Tuning an antibody against an AsnC-type helix-turn-helix protein

The target is an HTH asnC-type domain-containing protein from Actinomycetes. The site is a largely helical surface with adjoining loops, where arginines sit close to acidic residues.

Target sequence: MVALDETDRAILEELRQDARASMTAIADAVHISRAGAHARIKRLTDTGVITGYTVRTDPVLLGHHASAYVTLAIEQATWQAVSERLRSIPEIEHMALVGGDFDVILLVRANDARDLRRIVLEDIQAIPSIRSTRTTLIFEDYPRN

The binder is an antibody Fv, made of the variable domains of a heavy chain (HC) and a light chain (LC).

Starting design: VH: QVQLQESGPGLVKPSETLSLTCTVSGFSVSDNVWHWVRQAPGKGLEWLGVIFPDGSADYNTPFTSRLTISVDTSKNQFSLKLSSVTAADTAVYYCARWGLGSLDHWGQGTLVTVSS VL: EIVLTQSPDFQSVTPKEKVTITCRASQSLEKRLHWYQQKPDQSPKLLIKHISTLESGIPSRFSGSGSGTDFTLTINSLEAEDAATYYCQQTYYSELTFGQGTKLEIK

This is the structural model for those sequences.
């Protein structure tokens, strides 16, 4: 387990708000030297606390006009094979193994409803060991900033 | 050892219905997704449509009024019917299987000529 | 309709040379771009799926690359048996479309 102090957490919060912030801006915000901020960010990266950087996007402006949560019931001993096949489906934005009445939940973003239906029927339901699927359409998304 | 074989009349008269059957071995027709693609002589490939395991189909827009794709589970076959044909429908017709995101198995193709 | 434009339409090539075929899409395809080979009097054969994944049994001299709207099929050290027509295909949009084809002939 990696121990994080308050300065590390403040740096992570600055990067969460603006990952393109200059080293000077980060150092000023958390009240340390530029060299200190650089060393801490390198350590957070080397130890795996920072796994990468990305952009936030609007799925509609990217052309994903149909989104859904898709829940799956699968044969229990098959998760490794099922997950490998699911990872090959580009429209799956997120997947999670869950507890309850079903085993897996997927976030799927497709070009439109016709394409969403095709992905579910061609790519997902065709995977061996999937016993059932349920698709719940997303009408509006509220991602965290 | 999946095999797909197209069969049907090689000659069809204009205004009549072109009817083809794809016989499948190695897979259950009801557990898979099947496509039809055609190729006019000397031309490129044109997607016609797909049939899903639930029996529903989806067709390329220019063909929606003329094309029907169906399944016969008792014979392990799926079929294509294209009505009101013209010389423009002369082509080699292929059946194909959708596997893991692409068309991974194709029949040998059958030439259908539309002529008086 | 999503248009796939291949270049060149035709190329006469020498064995052992590197050959590059391009496919340009009218809209972004994400990763749903595939390549097929069709030899004379044969049905199409899947070569590469999802831009760069070789289908089982396809020689390693074939490779694919690209992203967004611009994609490339490369044959590294062409063999005489590679004389064929090559098609790209998109499966991102429901009405599946193919490129017009690129015919390779051996000198």
């Amino acid at each position: 387990m990696v121990a994080l102090d308050e300065t590390d957490r403040a740096i992570l919060e600055e990067l969460r708000q603006d990952a393109r912030a200059s080293m000077t801006a980060i150092a000023d915000a958390v009240h340390i030297s530029r060299a200190g901020a650089h060393a801490r960010i390198k350590r957070l990266t080397d130890t795996g606390v920072i796994t990468g950087y990305t952009v936030r996007t609007d799925p509609v402006l990217l052309g994903h006009h149909a989104s859904a949560y898709v829940t799956l019931a699968i044969e229990q001993a098959t998760w490794q094979a099922v997950s490998e096949r699911l990872r090959s489906i580009p429209e799956i934005e997120h997947m999670a193994l869950v507890g309850g009445d079903f085993d897996v939940i997927l976030l799927v973003r497709a070009n439109d409803a016709r394409d969403l239906r095709r992905i579910v029927l061609e790519d997902i339901q065709a995977i061996p060991s999937i016993r059932s699927t349920r698709t719940t359409l997303i009408f509006e998304d509220y991602p965290r900033n | 050892q999946v095999q797909l074989q197209e069969s049907g009349p090689g000659l069809v008269k204009p205004s009549e219905t072109l009817s083809l059957t794809c016989t499948v071995s190695g897979f259950s027709v009801s557990d898979n997704v099947w496509h039809w693609v055609r190729q006019a002589p000397g031309k490129g490939l044109e997607w016609l449509g797909v049939i899903f395991p639930d029996g529903s189909a989806d067709y390329n827009t220019p063909f929606t009024s003329r094309l029907t794709i169906s399944v016969d589970t008792s014979k392990n076959q799926f079929s294509l019917k294209l009505s009101s044909v013209t010389a423009a429908d002369t082509a080699v017709y292929y059946c194909a299987r959708w596997g893991l995101g692409s068309l991974d198995h194709w029949g040998q193709g059958t030439l259908v000529t539309v002529s008086s | 309709e999503i248009v796939l434009t291949q270049s060149p339409d035709f190329q006469s090539v020498t064995p052992k040379e590197k050959v590059t075929i391009t496919c340009r899409a009218s809209q972004s395809l994400e990763k749903r771009l595939h390549w097929y080979q069709q030899k004379p009097d044969q049905s199409p054969k899947l070569l590469i799926k999802h831009i760069s994944t070789l289908e089982s049994g396809i020689p390693s001299r074939f490779s694919g690359s690209g992203s967004g709207t611009d994609f490339t099929l490369t044959i590294n050290s062409l063999e005489a048996e590679d004389a064929a027509t090559y098609y790209c295909q998109q499966t991102y949009y429901s009405e599946l479309t193919f490129g017009q084809g690129t015919k390779l002939e051996i000198k």

Binder residues carry an HC or LC prefix, and residues without one belong to the target. Numbering runs sequentially along each chain and follows no antibody scheme. All structures and binding effects here are computed predictions, and none is a laboratory measurement.

At the start, the HC loops meet the target's helical stretch from R114 to D123 and also reach R85. The LC shares that stretch and extends to the loop residues P90, E91 and N111. Each design is built on the best one so far, called the parent, and is compared with it.

Design 1. With HC W98→H, predicted binding is looser than the parent's. In CDR-H3, the tryptophan lies against E122 and makes a hydrogen bond to D123. Histidine can also donate a hydrogen bond, but its smaller ring may be unable to cover one residue while reaching the other. The variant has no reliable structure to confirm this, and the tryptophan stays.

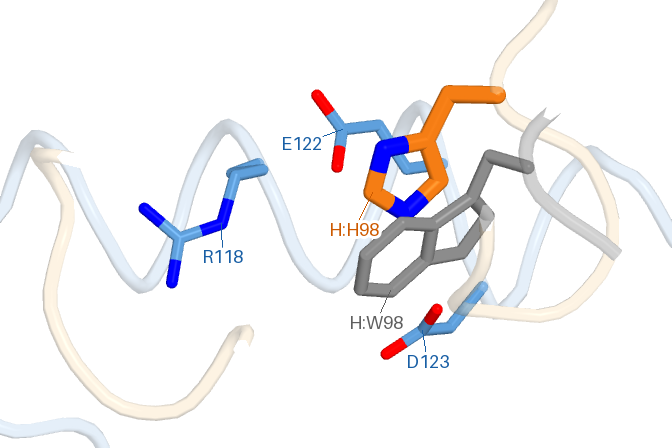
HC W98→H is shown near R118, E122 and D123, with the old side chain in gray, the new one in orange and target residues in blue. Each close-up shows one of several predicted models, with close polar atoms joined by dashes; only those that persist from model to model count as bonds in the text.

Design 2. HC D58→F yields a binder that is expected to grip the target less firmly than the parent. This CDR-H2 aspartate rests against R114 and forms a salt bridge with it. The phenylalanine cannot be placed with confidence, but a neutral ring cannot supply that charge pairing, which is a likely reason for the loss. The mutation is dropped.

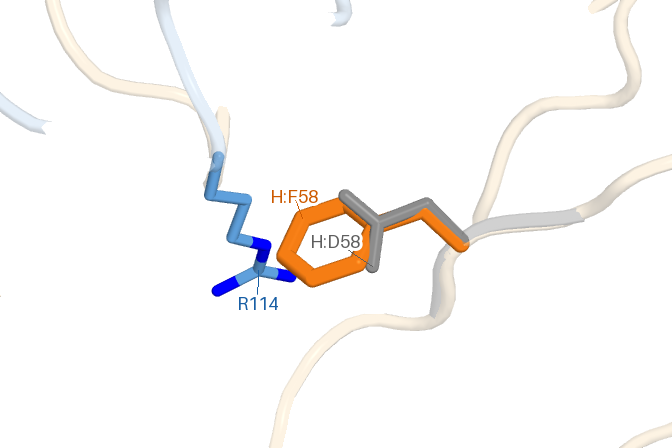
HC D58→F is overlaid on the parent's pose beside target R114.

Design 3. Following HC V33→Y + HC V50→K, the complex is predicted to be less stable. In the parent, HC V33 in CDR-H1 sits against E122, while HC V50 in CDR-H2 only grazes it. A lysine near a glutamate sounds attractive, but two larger side chains may crowd this spot. Their arrangement is uncertain and neither can be blamed alone. Both valines remain.

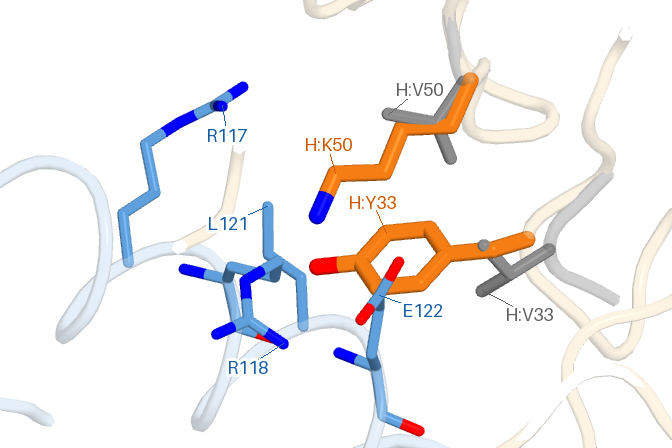
HC V33→Y + HC V50→K is overlaid on the parent's pose with target R117, R118, L121 and E122.

Design 4. The modelled complex with HC V33→L + LC Y93→S is likely looser than the parent's. Leucine lengthens the side chain facing E122, and serine removes the CDR-L3 ring that leans on N111. Crowding at one site, lost packing at the other, or both could be responsible, and there is no dependable structure to choose between them. The parent is kept.

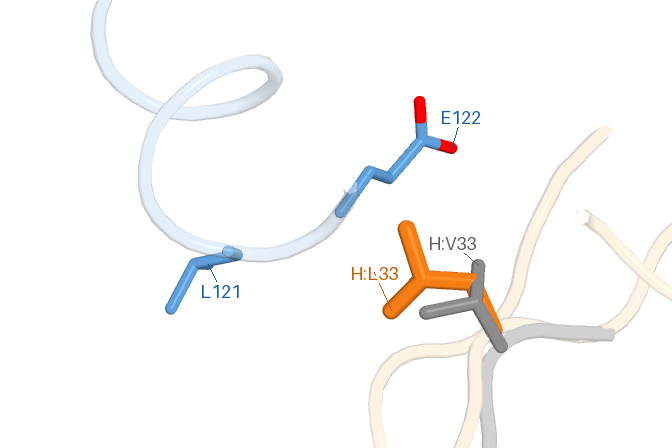
HC V33→L is overlaid on the parent's pose next to target L121 and E122.

Design 5. For HC V33→I + LC E30→Y, the prediction is weaker binding than the parent's. Isoleucine adds a single carbon beside E122, while tyrosine replaces a CDR-L1 glutamate that just brushes H64. The new contacts are unresolved, so the cause stays open, and neither mutation is kept. Every enlargement of HC V33 so far has lost ground, though always alongside another mutation.

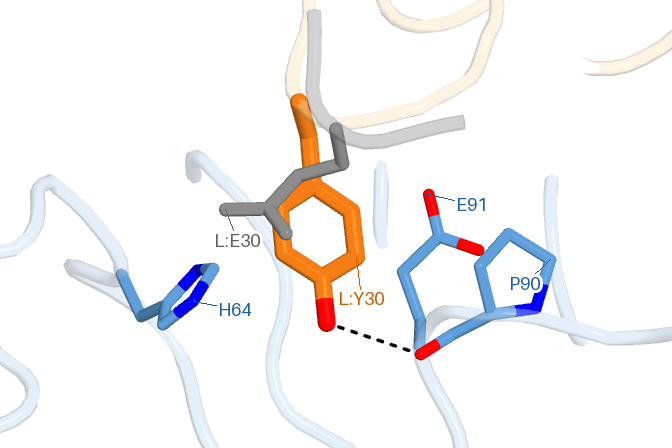
LC E30→Y is shown with target H64, P90 and E91.

Design 6. HC G99→D gives a binder predicted to hold the target more firmly than the parent. The CDR-H3 glycine has no lasting contact with the target, whereas the aspartate forms a salt bridge with R85. The gain plausibly comes from giving a charged partner to an arginine that HC L100 already touches. This design becomes the parent.

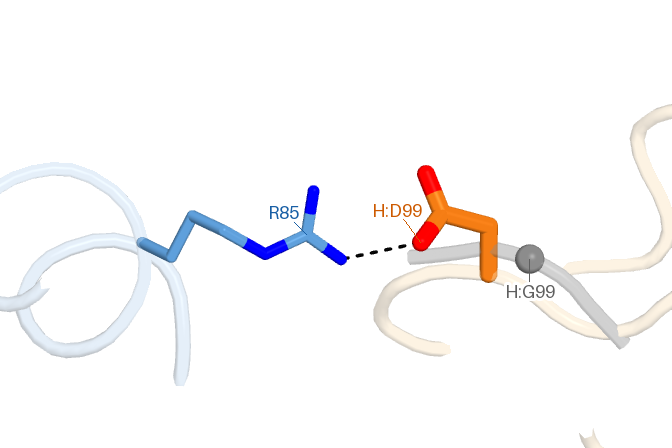
HC G99→D is shown beside target R85.

Design 7. After LC S94→W, the computed complex is far less stable. This CDR-L3 serine nestles against R114 and hydrogen-bonds to D115 through both its backbone and its side chain. Tryptophan removes the hydroxyl and brings a large ring system into a close polar fit, which probably disrupts the network, although its position is uncertain. The serine stays.

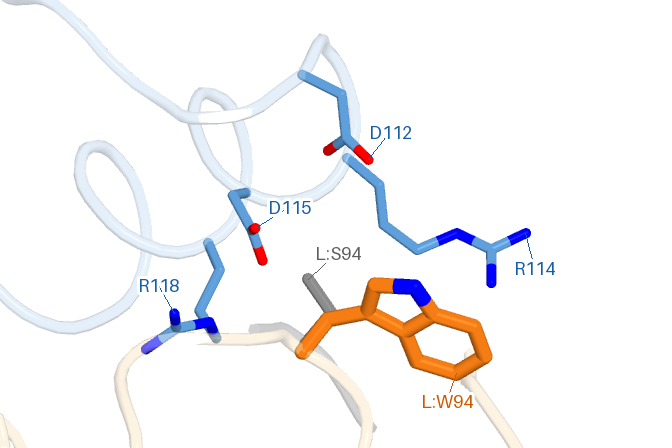
LC S94→W is shown among target D112, R114, D115 and R118.

Design 8. The complex bearing HC W98→Y is predicted to be tighter than the parent's. Tyrosine preserves the contact with E122 and the hydrogen bond to D123, and it now lies against D123 as well. Elsewhere, the HC G101 backbone loses a hydrogen bond to D123 and LC K31 loses contact with P90. A ring tipped with a hydroxyl seems to fit the acidic pair well enough to outweigh those losses. The mutation joins HC G99→D in the parent.

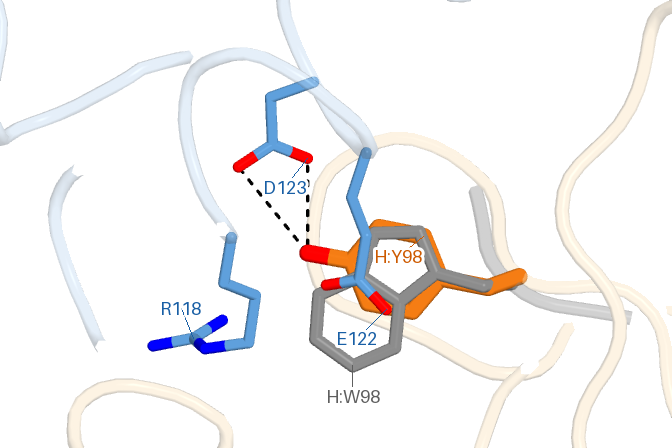
HC W98→Y is shown with target R118, E122 and D123.

Design 9. With HC Y59→W, predicted binding is about the same as the parent's. This CDR-H2 residue hydrogen-bonds to R114 through its backbone, and tryptophan does likewise, which may explain why the swap matters little. Elsewhere, the HC A57 backbone gains a hydrogen bond to R117 while LC S94 loses one to R118. The parent is unchanged.

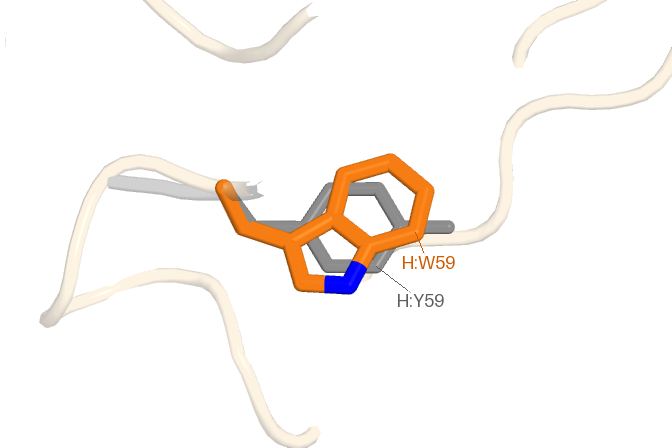
HC Y59→W is shown with no target residue near enough to be drawn.

Design 10. HC D58→K yields a binder expected to grip far less firmly than the parent. The aspartate's salt bridge with R114 is no longer possible, and a positive side chain takes its place in a region bordered by R114 and R117. Charge repulsion is the natural inference, though no trustworthy pose emerges. The aspartate is retained.

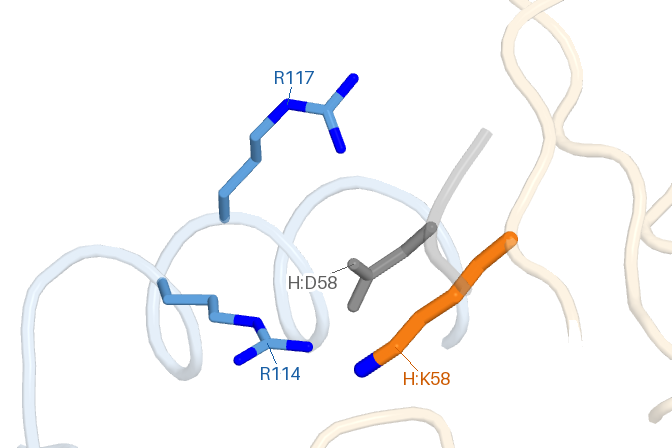
HC D58→K is shown near target R114 and R117.

Design 11. Following HC L100→Y + LC E95→D, the modelled complex is more stable. In CDR-H3, the parent's leucine touches R85, I89 and D123, while tyrosine keeps only R85. In CDR-L3, the shorter aspartate holds the salt bridge with R114 but gives up the glutamate's packing there. Meanwhile, HC D58 settles against R114 and the LC Y92 backbone gains a hydrogen bond to N111. A better fit around R114 may contribute, as may an aromatic ring against R85, but the two effects cannot be separated. Both mutations pass into the parent.

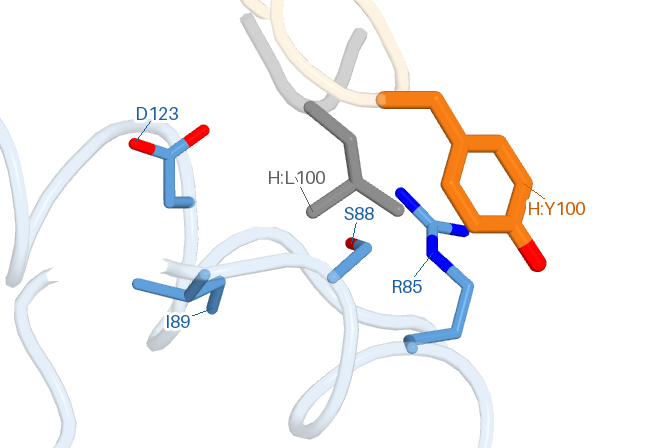
HC L100→Y is shown with target R85, S88, I89 and D123.

Design 12. The computed complex with HC Y100→D is likely no different in strength from the parent's. Aspartate stays against R85, as the tyrosine does, and adds a salt bridge to it and a hydrogen bond to S88. The contacts alone do not explain the tie. Perhaps HC D99 already satisfies R85, or the cost of stripping water from another charge cancels the gain. The tyrosine stays.

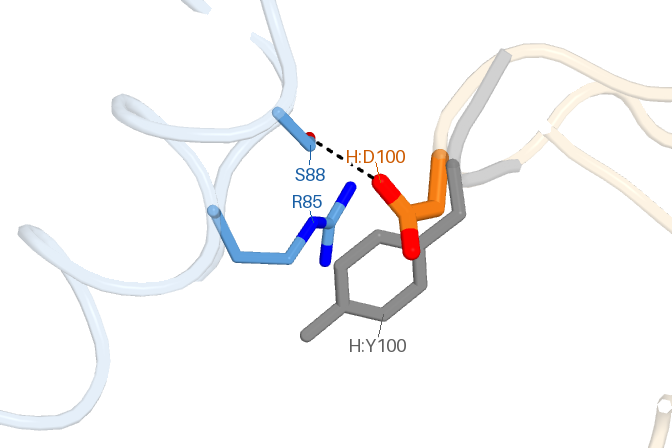
HC Y100→D is shown beside target R85 and S88.

Design 13. For LC T91→Y, the prediction is much looser binding than the parent's. This CDR-L3 threonine hydrogen-bonds to R118 through its backbone. Tyrosine has the same backbone atoms, so the likely trouble is bulk that shifts the loop or its neighbours, although no reliable structure shows it. A backbone contact evidently does not guarantee a freely replaceable side chain. The mutation is discarded.

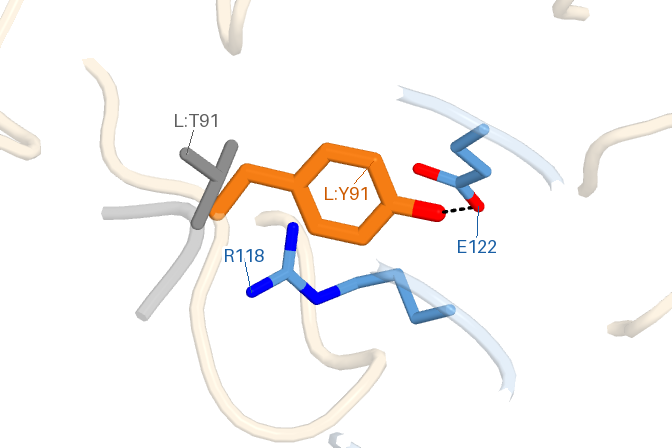
LC T91→Y is shown with target R118 and E122.

Design 14. HC Y98→N produces a binder predicted to hold the target far less firmly than the parent. Asparagine touches E122 and hydrogen-bonds to it, but loses the tyrosine's packing and hydrogen bond with D123. Its neighbours adjust: HC Y100 hydrogen-bonds to R85 and touches D123, and the HC G101 backbone bonds to E122. These additions apparently do not compensate. Together with the histidine result, this suggests that the position needs a large ring able to reach D123. The parent keeps its tyrosine.

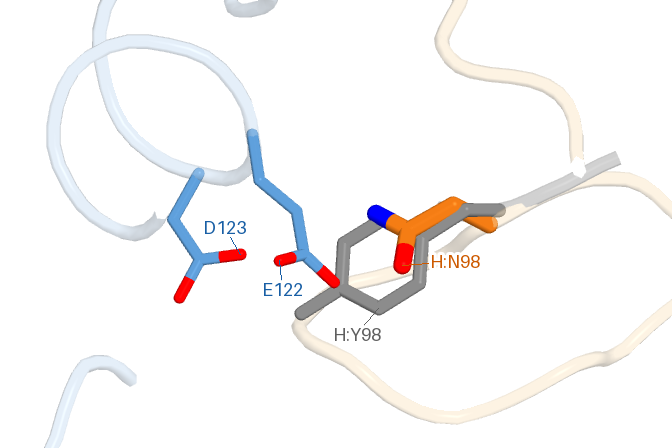
HC Y98→N is shown next to target E122 and D123.

Design 15. After HC D58→I, the complex is expected to be less stable. Isoleucine leans on R118, giving up the aspartate's packing and salt bridge with R114. Aromatic, positive and aliphatic replacements all fare worse here, which points to the negative charge as the useful feature. The mutation is not kept.

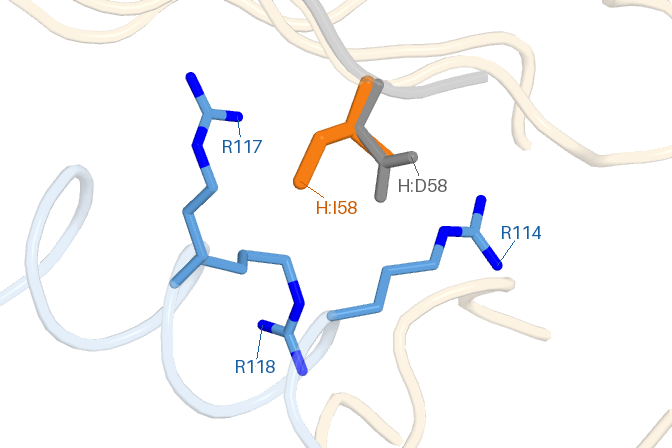
HC D58→I is shown among target R114, R117 and R118.

The best overall is design 11, which carries HC W98→Y + HC G99→D + HC L100→Y + LC E95→D. It is predicted to bind far better than the start, and its interface is modelled with confidence.

Final design: VH: QVQLQESGPGLVKPSETLSLTCTVSGFSVSDNVWHWVRQAPGKGLEWLGVIFPDGSADYNTPFTSRLTISVDTSKNQFSLKLSSVTAADTAVYYCARYDYGSLDHWGQGTLVTVSS VL: EIVLTQSPDFQSVTPKEKVTITCRASQSLEKRLHWYQQKPDQSPKLLIKHISTLESGIPSRFSGSGSGTDFTLTINSLEAEDAATYYCQQTYYSDLTFGQGTKLEIK

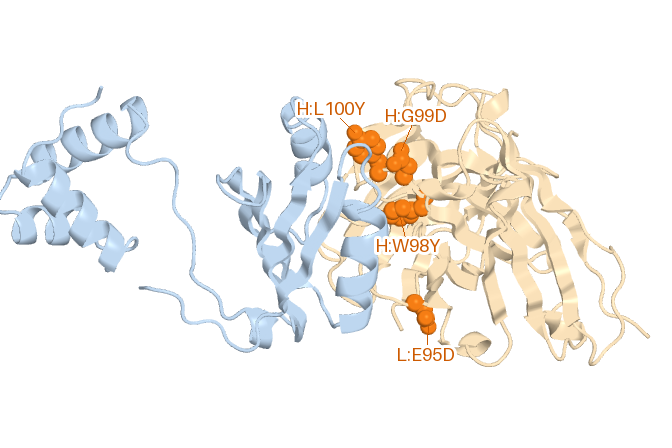
The whole final complex is shown with the target in pale blue, the binder in pale orange and the side chains that differ from the start as orange spheres.

So what does this target want from a binder? The predictions favor acidic side chains facing its arginines: HC D58 and LC D95 at R114, and HC D99 at R85. A further acid at HC position 100 brings no clear benefit over tyrosine. At E122 and D123 they favor a large, hydrogen-bonding aromatic at HC position 98, with tyrosine ahead of tryptophan. Beside D115, the small, polar LC S94 is much preferred to tryptophan.

Other parts of the modelled interface are not tested by mutation. HC H35 hydrogen-bonds to E122, HC F52 covers R118, L121 and E122, LC R32 pairs with E91 and D123, and LC Y92 rests on E91 and N111.

The predictions argue against removing or reversing the charge of HC D58, shrinking HC Y98, or putting bulky rings at LC T91 and LC S94. Enlarging HC V33 also looks risky, though that evidence comes only from paired mutations.